Engineer: The target is a BolA family protein from Pseudomonadota: MNNSQRLERMQQLIQDALKPTQLEIIDDSHKHIGHAGARDGKGHFTVIIQSEALEGKRMLQQHRAVYDALGDMMETDIHALAIKVIK

The starting binder is this nanobody: DVQLVESGGGLVQAGGSLRLSCAASGFSVNDWEMYWGRQAPGKGREWVSGIEAGSDYTLYASSVKGRFTISRDNAKNTLYLQMNNLKPEDTALYYCARLVEIEPNLYFLYWGQGTQVTVSS

Computed backbone of the complex, before any changes:
Amino acid sequence: MNNSQRLERMQQLIQDALKPTQLEIIDDSHKHIGHAGARDGKGHFTVIIQSEALEGKRMLQQHRAVYDALGDMMETDIHALAIKVIK
Amino acid sequence: DVQLVESGGGLVQAGGSLRLSCAASGFSVNDWEMYWGRQAPGKGREWVSGIEAGSDYTLYASSVKGRFTISRDNAKNTLYLQMNNLKPEDTALYYCARLVEIEPNLYFLYWGQGTQVTVSS
């Protein structure tokens, strides 16, 4: 799966699970060339999200919700993930 | 540099117990949100447990709740996972992770190398 396909799949998974009012997924893979994980074909991504499903929750619960939504992609396609939750 | 070193894995019979350790360096385990995750052969990585920075608030996956306990020892700068009543389905490579703030309100999940737990029937 290439990074455009990864972005599309990540967007679908997060959209389905969290119904965000704002969602931006950024491919940061070019910023980390030379790290050991870069050669396995996995990517580096940033998720910027606002969702009513996350409102009022502790940070631990918010980050778990994003991690759970992505499921198996966290092992197969995503080498590194950064998360920003917009209030 | 931040480092996370997991230990305490091994072979144990079903019904047994193990305590995993995650020795941290470069940061205090109390100051950051910390996680345990696991990866069984042929499966994706499963979130197991988390503990909030500076508090006793913890959260567990339903598959381990009541059997596993996450904790930290600030004096030893170490995160623990106490695993009781182990089952064959708990067999996995277990990782600890630190939630790192790389920019204001932007968090990155940093994983250790893992320690193998094998539960025999």
């Amino acid at each position: 799966m290439n990074n455009s396909q990864r972005l599309e799949r990540m967007q679908q998974l997060i959209q389905d699970a969290l119904k965000p009012t704002q969602l931006e997924i950024i491919d940061d893979s070019h910023k980390h060339i030379g790290h050991a994980g870069a050669r396995d074909g996995k990517g580096h991504f940033t998720v910027i999200i606002q969702s009513e499903a996350l409102e009022g929750k502790r940070m631990l619960q918010q980050h778990r919700a994003v991690y759970d939504a992505l499921g198996d992609m966290m092992e197969t396609d995503i080498h590194a993930l950064a998360i920003k939750v917009i209030k | 540099d931040v480092q996370l070193v997991e230990s305490g894995g091994g072979l144990v019979q079903a019904g047994g117990s193990l305590r995993l350790s995650c020795a941290a360096s470069g940061f205090s385990v109390n100051d950051w949100e910390m996680y345990w995750g696991r990866q069984a052969p042929g499966k994706g990585r499963e979130w197991v447990s988390g503990i909030e920075a500076g508090s006793d608030y913890t959260l567990y996956a339903s598959s381990v709740k009541g059997r596993f306990t996450i904790s930290r020892d600030n004096a030893k700068n170490t995160l623990y996972l106490q695993m009781n009543n182990l089952k064959p389905e708990d067999t996995a490579l277990y990782y600890c992770a630190r939630l790192v703030e790389i920019e204001p309100n932007l968090y990155f999940l940093y994983w250790g190398q893992g320690t193998q737990v094998t539960v025999s029937s």

How does it sit?

Analyst: All structures and outcomes here are computed rather than measured, with each effect resting on how a prediction model scores the interface. Numbering runs sequentially along each chain, without an antibody scheme.

The binder's CDR1 and CDR2 gather around Leu60, on a target helix, and CDR2 also reaches target Arg58 and Gln61. CDR3 spans that helix and the target strand from Ala80 to Val85. Framework residues meet target Arg64, Tyr67 and Glu75.

Engineer: In CDR2, Gly50 grazes target Leu60. What does G50D do?

Analyst: The modelled interaction gets far weaker, and the mutant has no reliable placement. There is probably little room for a charged side chain beside that leucine.

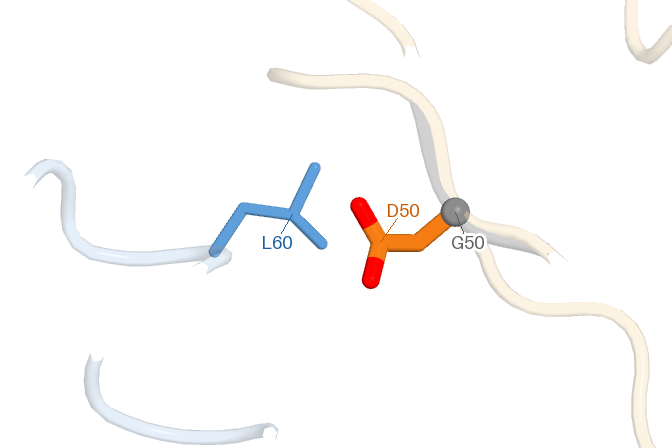
G50D laid onto the earlier pose near target Leu60, with the old side chain gray, the new one orange and target residues blue. Only one of the repeated predictions is pictured each time, with dashes for its possible hydrogen bonds; the text counts only contacts that most of the models share.

Engineer: Glu33 in CDR1 rests against target Leu60 and hydrogen-bonds to its backbone. What about E33I?

Analyst: It is expected to hurt. The pose becomes uncertain, perhaps because a branched hydrocarbon is a poor neighbour for the polar backbone there.

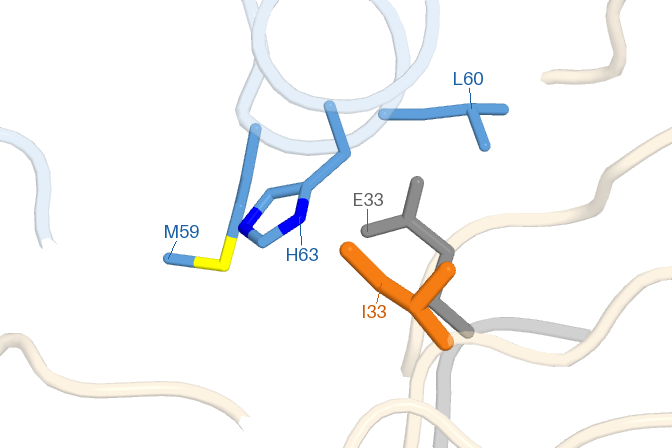
E33I beside target Met59, Leu60 and His63.

Engineer: Suppose that glutamate changes through E33S, along with F108Y in CDR3, where Phe108 touches target Ala80?

Analyst: Computed binding stays about level, so the start remains the current lead. Ser33 only brushes target Met59 and Leu60, while Tyr108 contacts target Ala80 and Ala82. A loss may offset a gain, or both substitutions may be neutral.

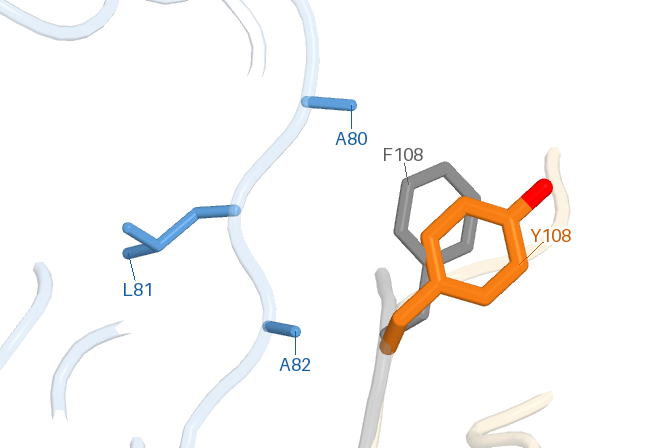
F108Y with target Ala80, Leu81 and Ala82.

Engineer: Tyr35 in CDR1 lies against target Leu60, and Leu99 in CDR3 against target His63. How does Y35F with L99K fare?

Analyst: That mutant is far inferior by the score, and no dependable pose emerges. Removing the hydroxyl or burying a charge against the helix could be responsible, but the pair doesn't separate them.

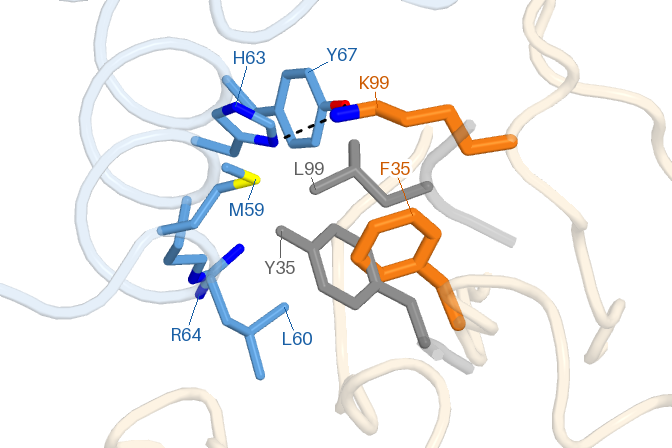
Y35F and L99K among target Met59, Leu60, His63, Arg64 and Tyr67.

Engineer: And E33W with L99Y, putting aromatics at the positions touching target Leu60 and His63?

Analyst: Computed binding goes down, and the binder's placement is unclear. The rings may crowd the helix, though this mutant alone cannot implicate either one.

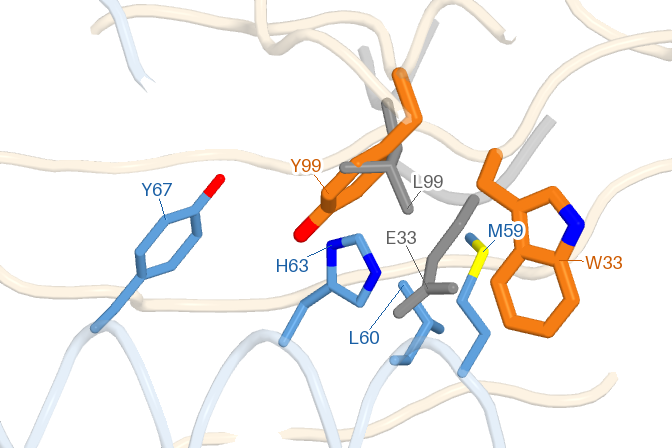
E33W and L99Y near target Met59, Leu60, His63 and Tyr67.

Engineer: What if E33L alone replaces the glutamate on target Leu60?

Analyst: The modelled interaction weakens, again without a trustworthy pose. Together with isoleucine, this suggests that position 33 disfavors greasy side chains.

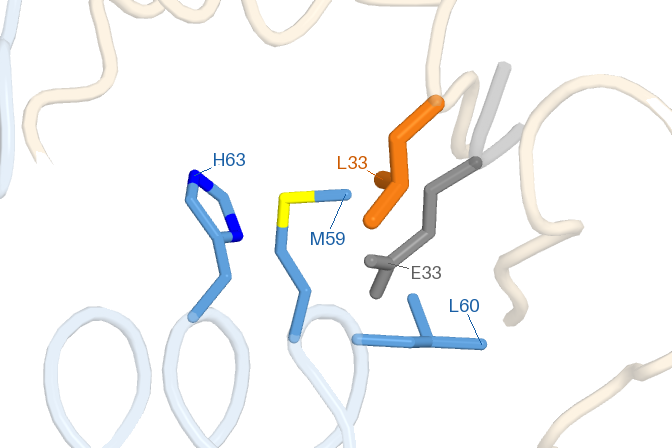
E33L alongside target Met59, Leu60 and His63.

Engineer: Back to binder Phe108, on target Ala80. What happens with F108L?

Analyst: Computed binding goes up, and this mutant becomes the current lead. Leu108 lies along target Ala80, Leu81 and Ala82. Leucine probably fits this nonpolar stretch of strand more closely than a flat ring does.

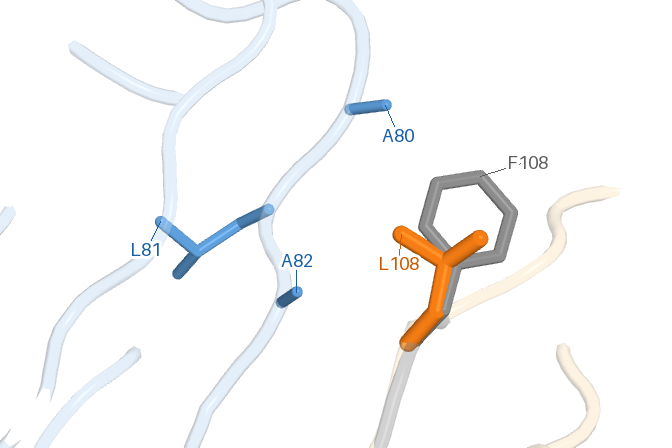
F108L with target Ala80, Leu81 and Ala82.

Engineer: Pro104 in CDR3 makes only glancing contact with target Lys84. How does P104D compare?

Analyst: It is inferior to the current lead by the score. Asp104 forms no salt bridge with that lysine. Binder Asn105 now leans on the lysine but loses its hydrogen bond to the backbone of target Val85, so proline may serve to shape the loop.

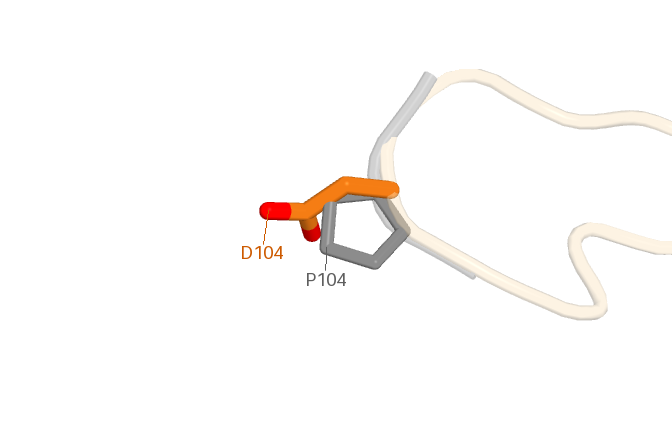
P104D, with no target residue near enough to draw.

Engineer: In the current lead, CDR3's Leu109 lightly touches target Tyr67 and Leu81. What does L109D give?

Analyst: A much weaker modelled interaction. Asp109 hydrogen-bonds to target His63, but among other shifts, binder Tyr35 and Tyr57 both come off target Leu60. Accommodating a charge in this largely nonpolar spot seems to disturb the wider interface.

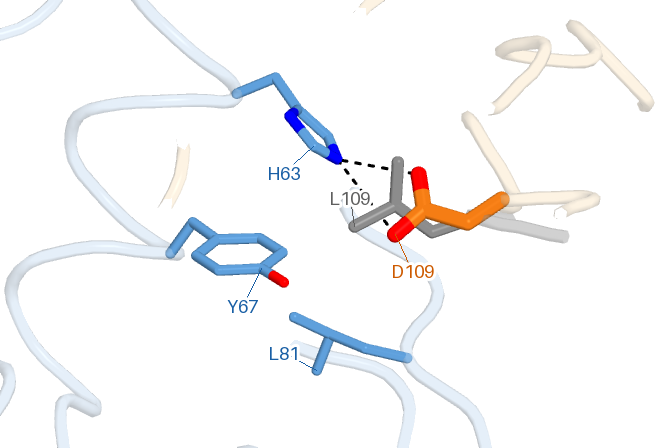
L109D amid target His63, Tyr67 and Leu81.

Engineer: Trp32 in CDR1 has no consistent target contact, and Asn105 in CDR3 bonds to the backbone of target Val85. What about W32Y with N105G?

Analyst: The pair is expected to help, and both join F108L in the current lead. Tyr32 also lacks steady contact, and Gly105 just skims target Ile83, Lys84 and Val85. The contacts don't explain the gain. Glycine might ease the loop's turn, but neither substitution can be credited alone.

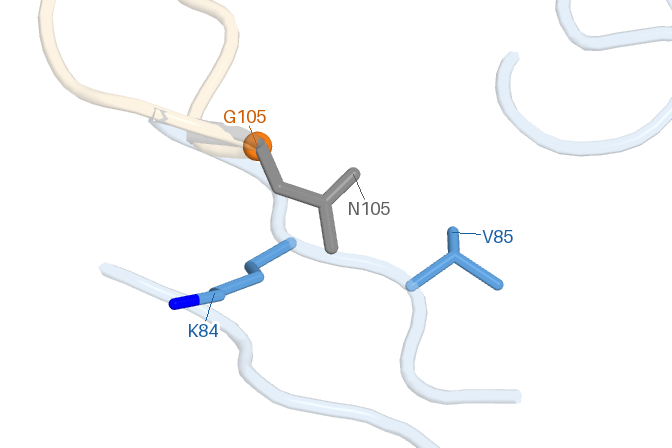
N105G next to target Lys84 and Val85.

Engineer: Binder Leu99 still sits against target His63. What does L99Y do by itself?

Analyst: Computed binding is essentially unchanged, so leucine stays. Tyr99 keeps target His63 and adds Ile83, while contacts elsewhere are both gained and lost. That hints that tryptophan was the burden in the earlier pair, although the background differs.

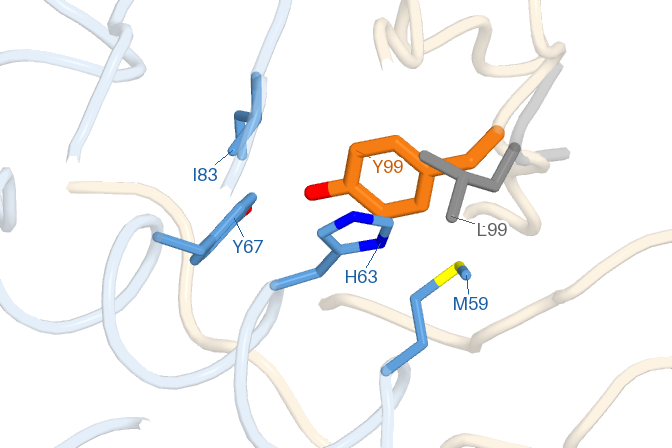
L99Y with target Met59, His63, Tyr67 and Ile83.

Engineer: Binder Glu33 retains its packing and backbone hydrogen bond at target Leu60. And E33N?

Analyst: The modelled interaction gets stronger, so E33N enters the current lead. Asn33 stays against Leu60 without that hydrogen bond, and binder Tyr57 regains one to target Gln61. A compact, neutral polar group appears to suit the site, and the backbone bond looks dispensable.

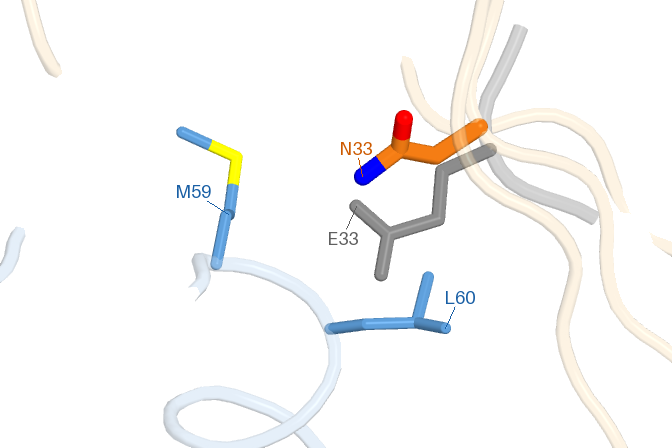
E33N beside target Met59 and Leu60.

Engineer: Binder Leu109 now rests on target Tyr67. How does L109I come out?

Analyst: By the score, it is inferior. Ile109 contacts target Leu81 instead, forming a hydrogen bond between backbones, while binder Tyr35 loses target Leu60. Branching nearer the backbone may draw the binder toward the strand at the helix's expense.

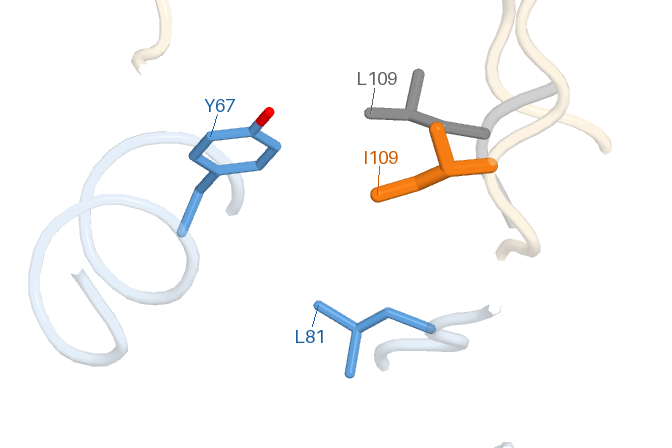
L109I near target Tyr67 and Leu81.

Engineer: Tyr57 in CDR2 covers target Arg58 and Leu60 and hydrogen-bonds to Gln61. What follows from Y57P?

Analyst: Computed binding drops sharply. Pro57 makes no lasting target contact, and binder Tyr60 loses its backbone hydrogen bond to target Arg64. The missing aromatic ring and hydroxyl likely matter, and proline may also distort CDR2.

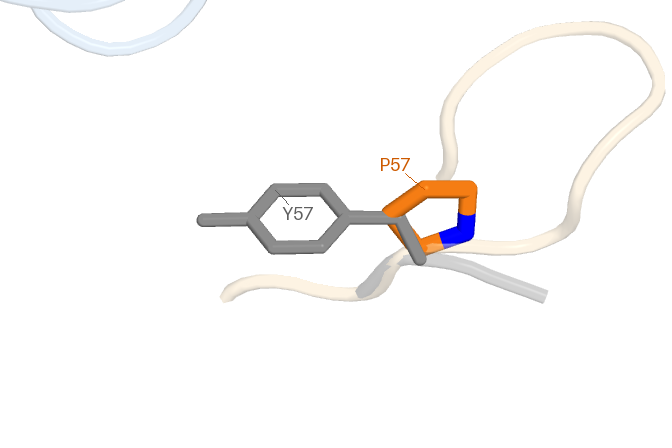
Y57P, with the old binder laid onto the new pose and no target residue close enough to draw.

Engineer: Nearby, binder Leu59 touches target Leu60, Gln61 and Arg64. What about L59A?

Analyst: That substitution is expected to hurt. Ala59 scarcely reaches target Leu60 and Gln61 and no longer meets Arg64. A methyl group is presumably too short to cover this face of the helix.

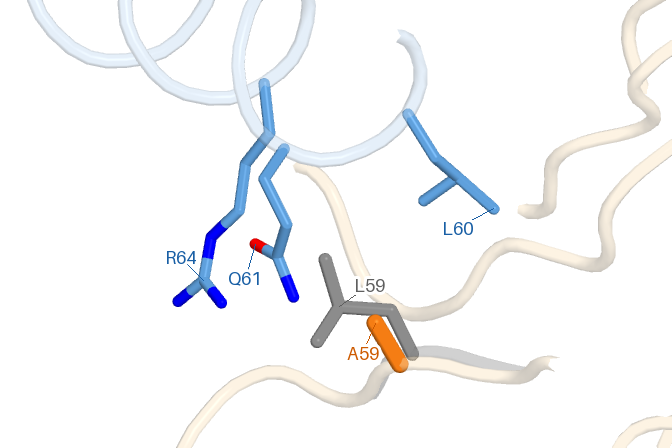
L59A with target Leu60, Gln61 and Arg64.

Engineer: Leu106 in CDR3 lies across target Ala82, Ile83 and Lys84. How does L106F do?

Analyst: The modelled interaction becomes far weaker, with no convincing pose. The larger, rigid ring may not fit where leucine meets the strand.

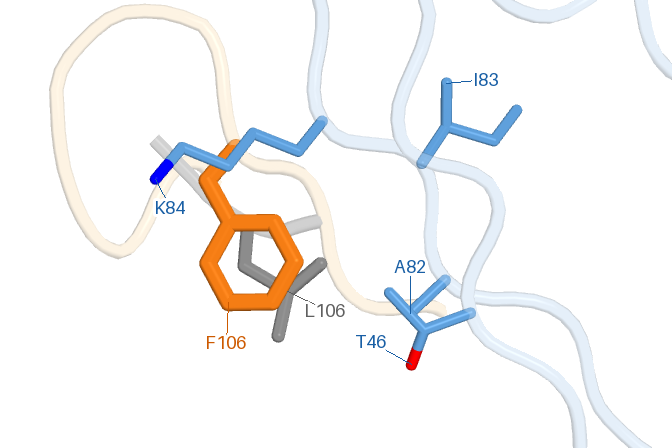
L106F among target Thr46, Ala82, Ile83 and Lys84.

Engineer: Which design ranks highest overall?

Analyst: The one carrying W32Y, E33N, N105G and F108L. It is far superior to the start by the score, and its interface is confidently predicted.

Its sequence is: DVQLVESGGGLVQAGGSLRLSCAASGFSVNDYNMYWGRQAPGKGREWVSGIEAGSDYTLYASSVKGRFTISRDNAKNTLYLQMNNLKPEDTALYYCARLVEIEPGLYLLYWGQGTQVTVSS

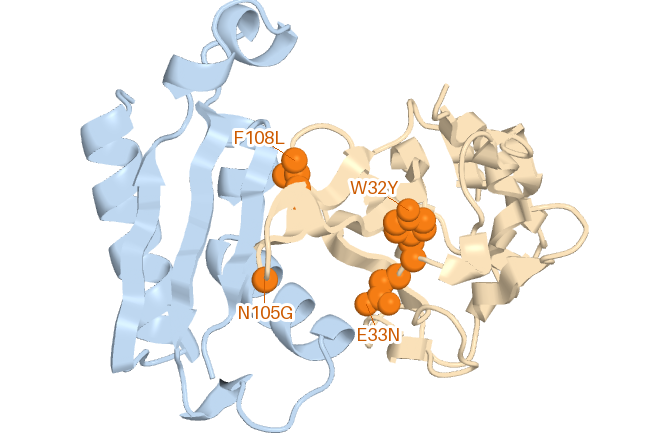
The whole final complex, with the target pale blue, the binder pale orange and side chains that differ from the start as orange spheres.

Engineer: So what does this target want from a binder?

Analyst: The predictions favor covering both its helix and its strand. Around target Leu60, they favor a small polar residue at binder position 33, tyrosine at 57, leucine at 59 and glycine at 50. Binder Tyr35 also packs there, Glu52 forms a salt bridge with target Arg58, and binder Trp47 meets target Arg64 and Tyr67, though no mutant isolates those three.

In CDR3, they favor leucines at 106 and 108 along the strand, and at 109 against target Tyr67. Position 99 accepts leucine or tyrosine, and the unvaried Tyr107 pairs its backbone with that of target Ile83.

They argue against aspartate at binder positions 50, 104 and 109, greasy side chains at 33, proline at 57, alanine at 59 and phenylalanine at 106. Even isoleucine at 109 is disfavored despite its added hydrogen bond, which suggests that overall fit counts for more here than any one new bond.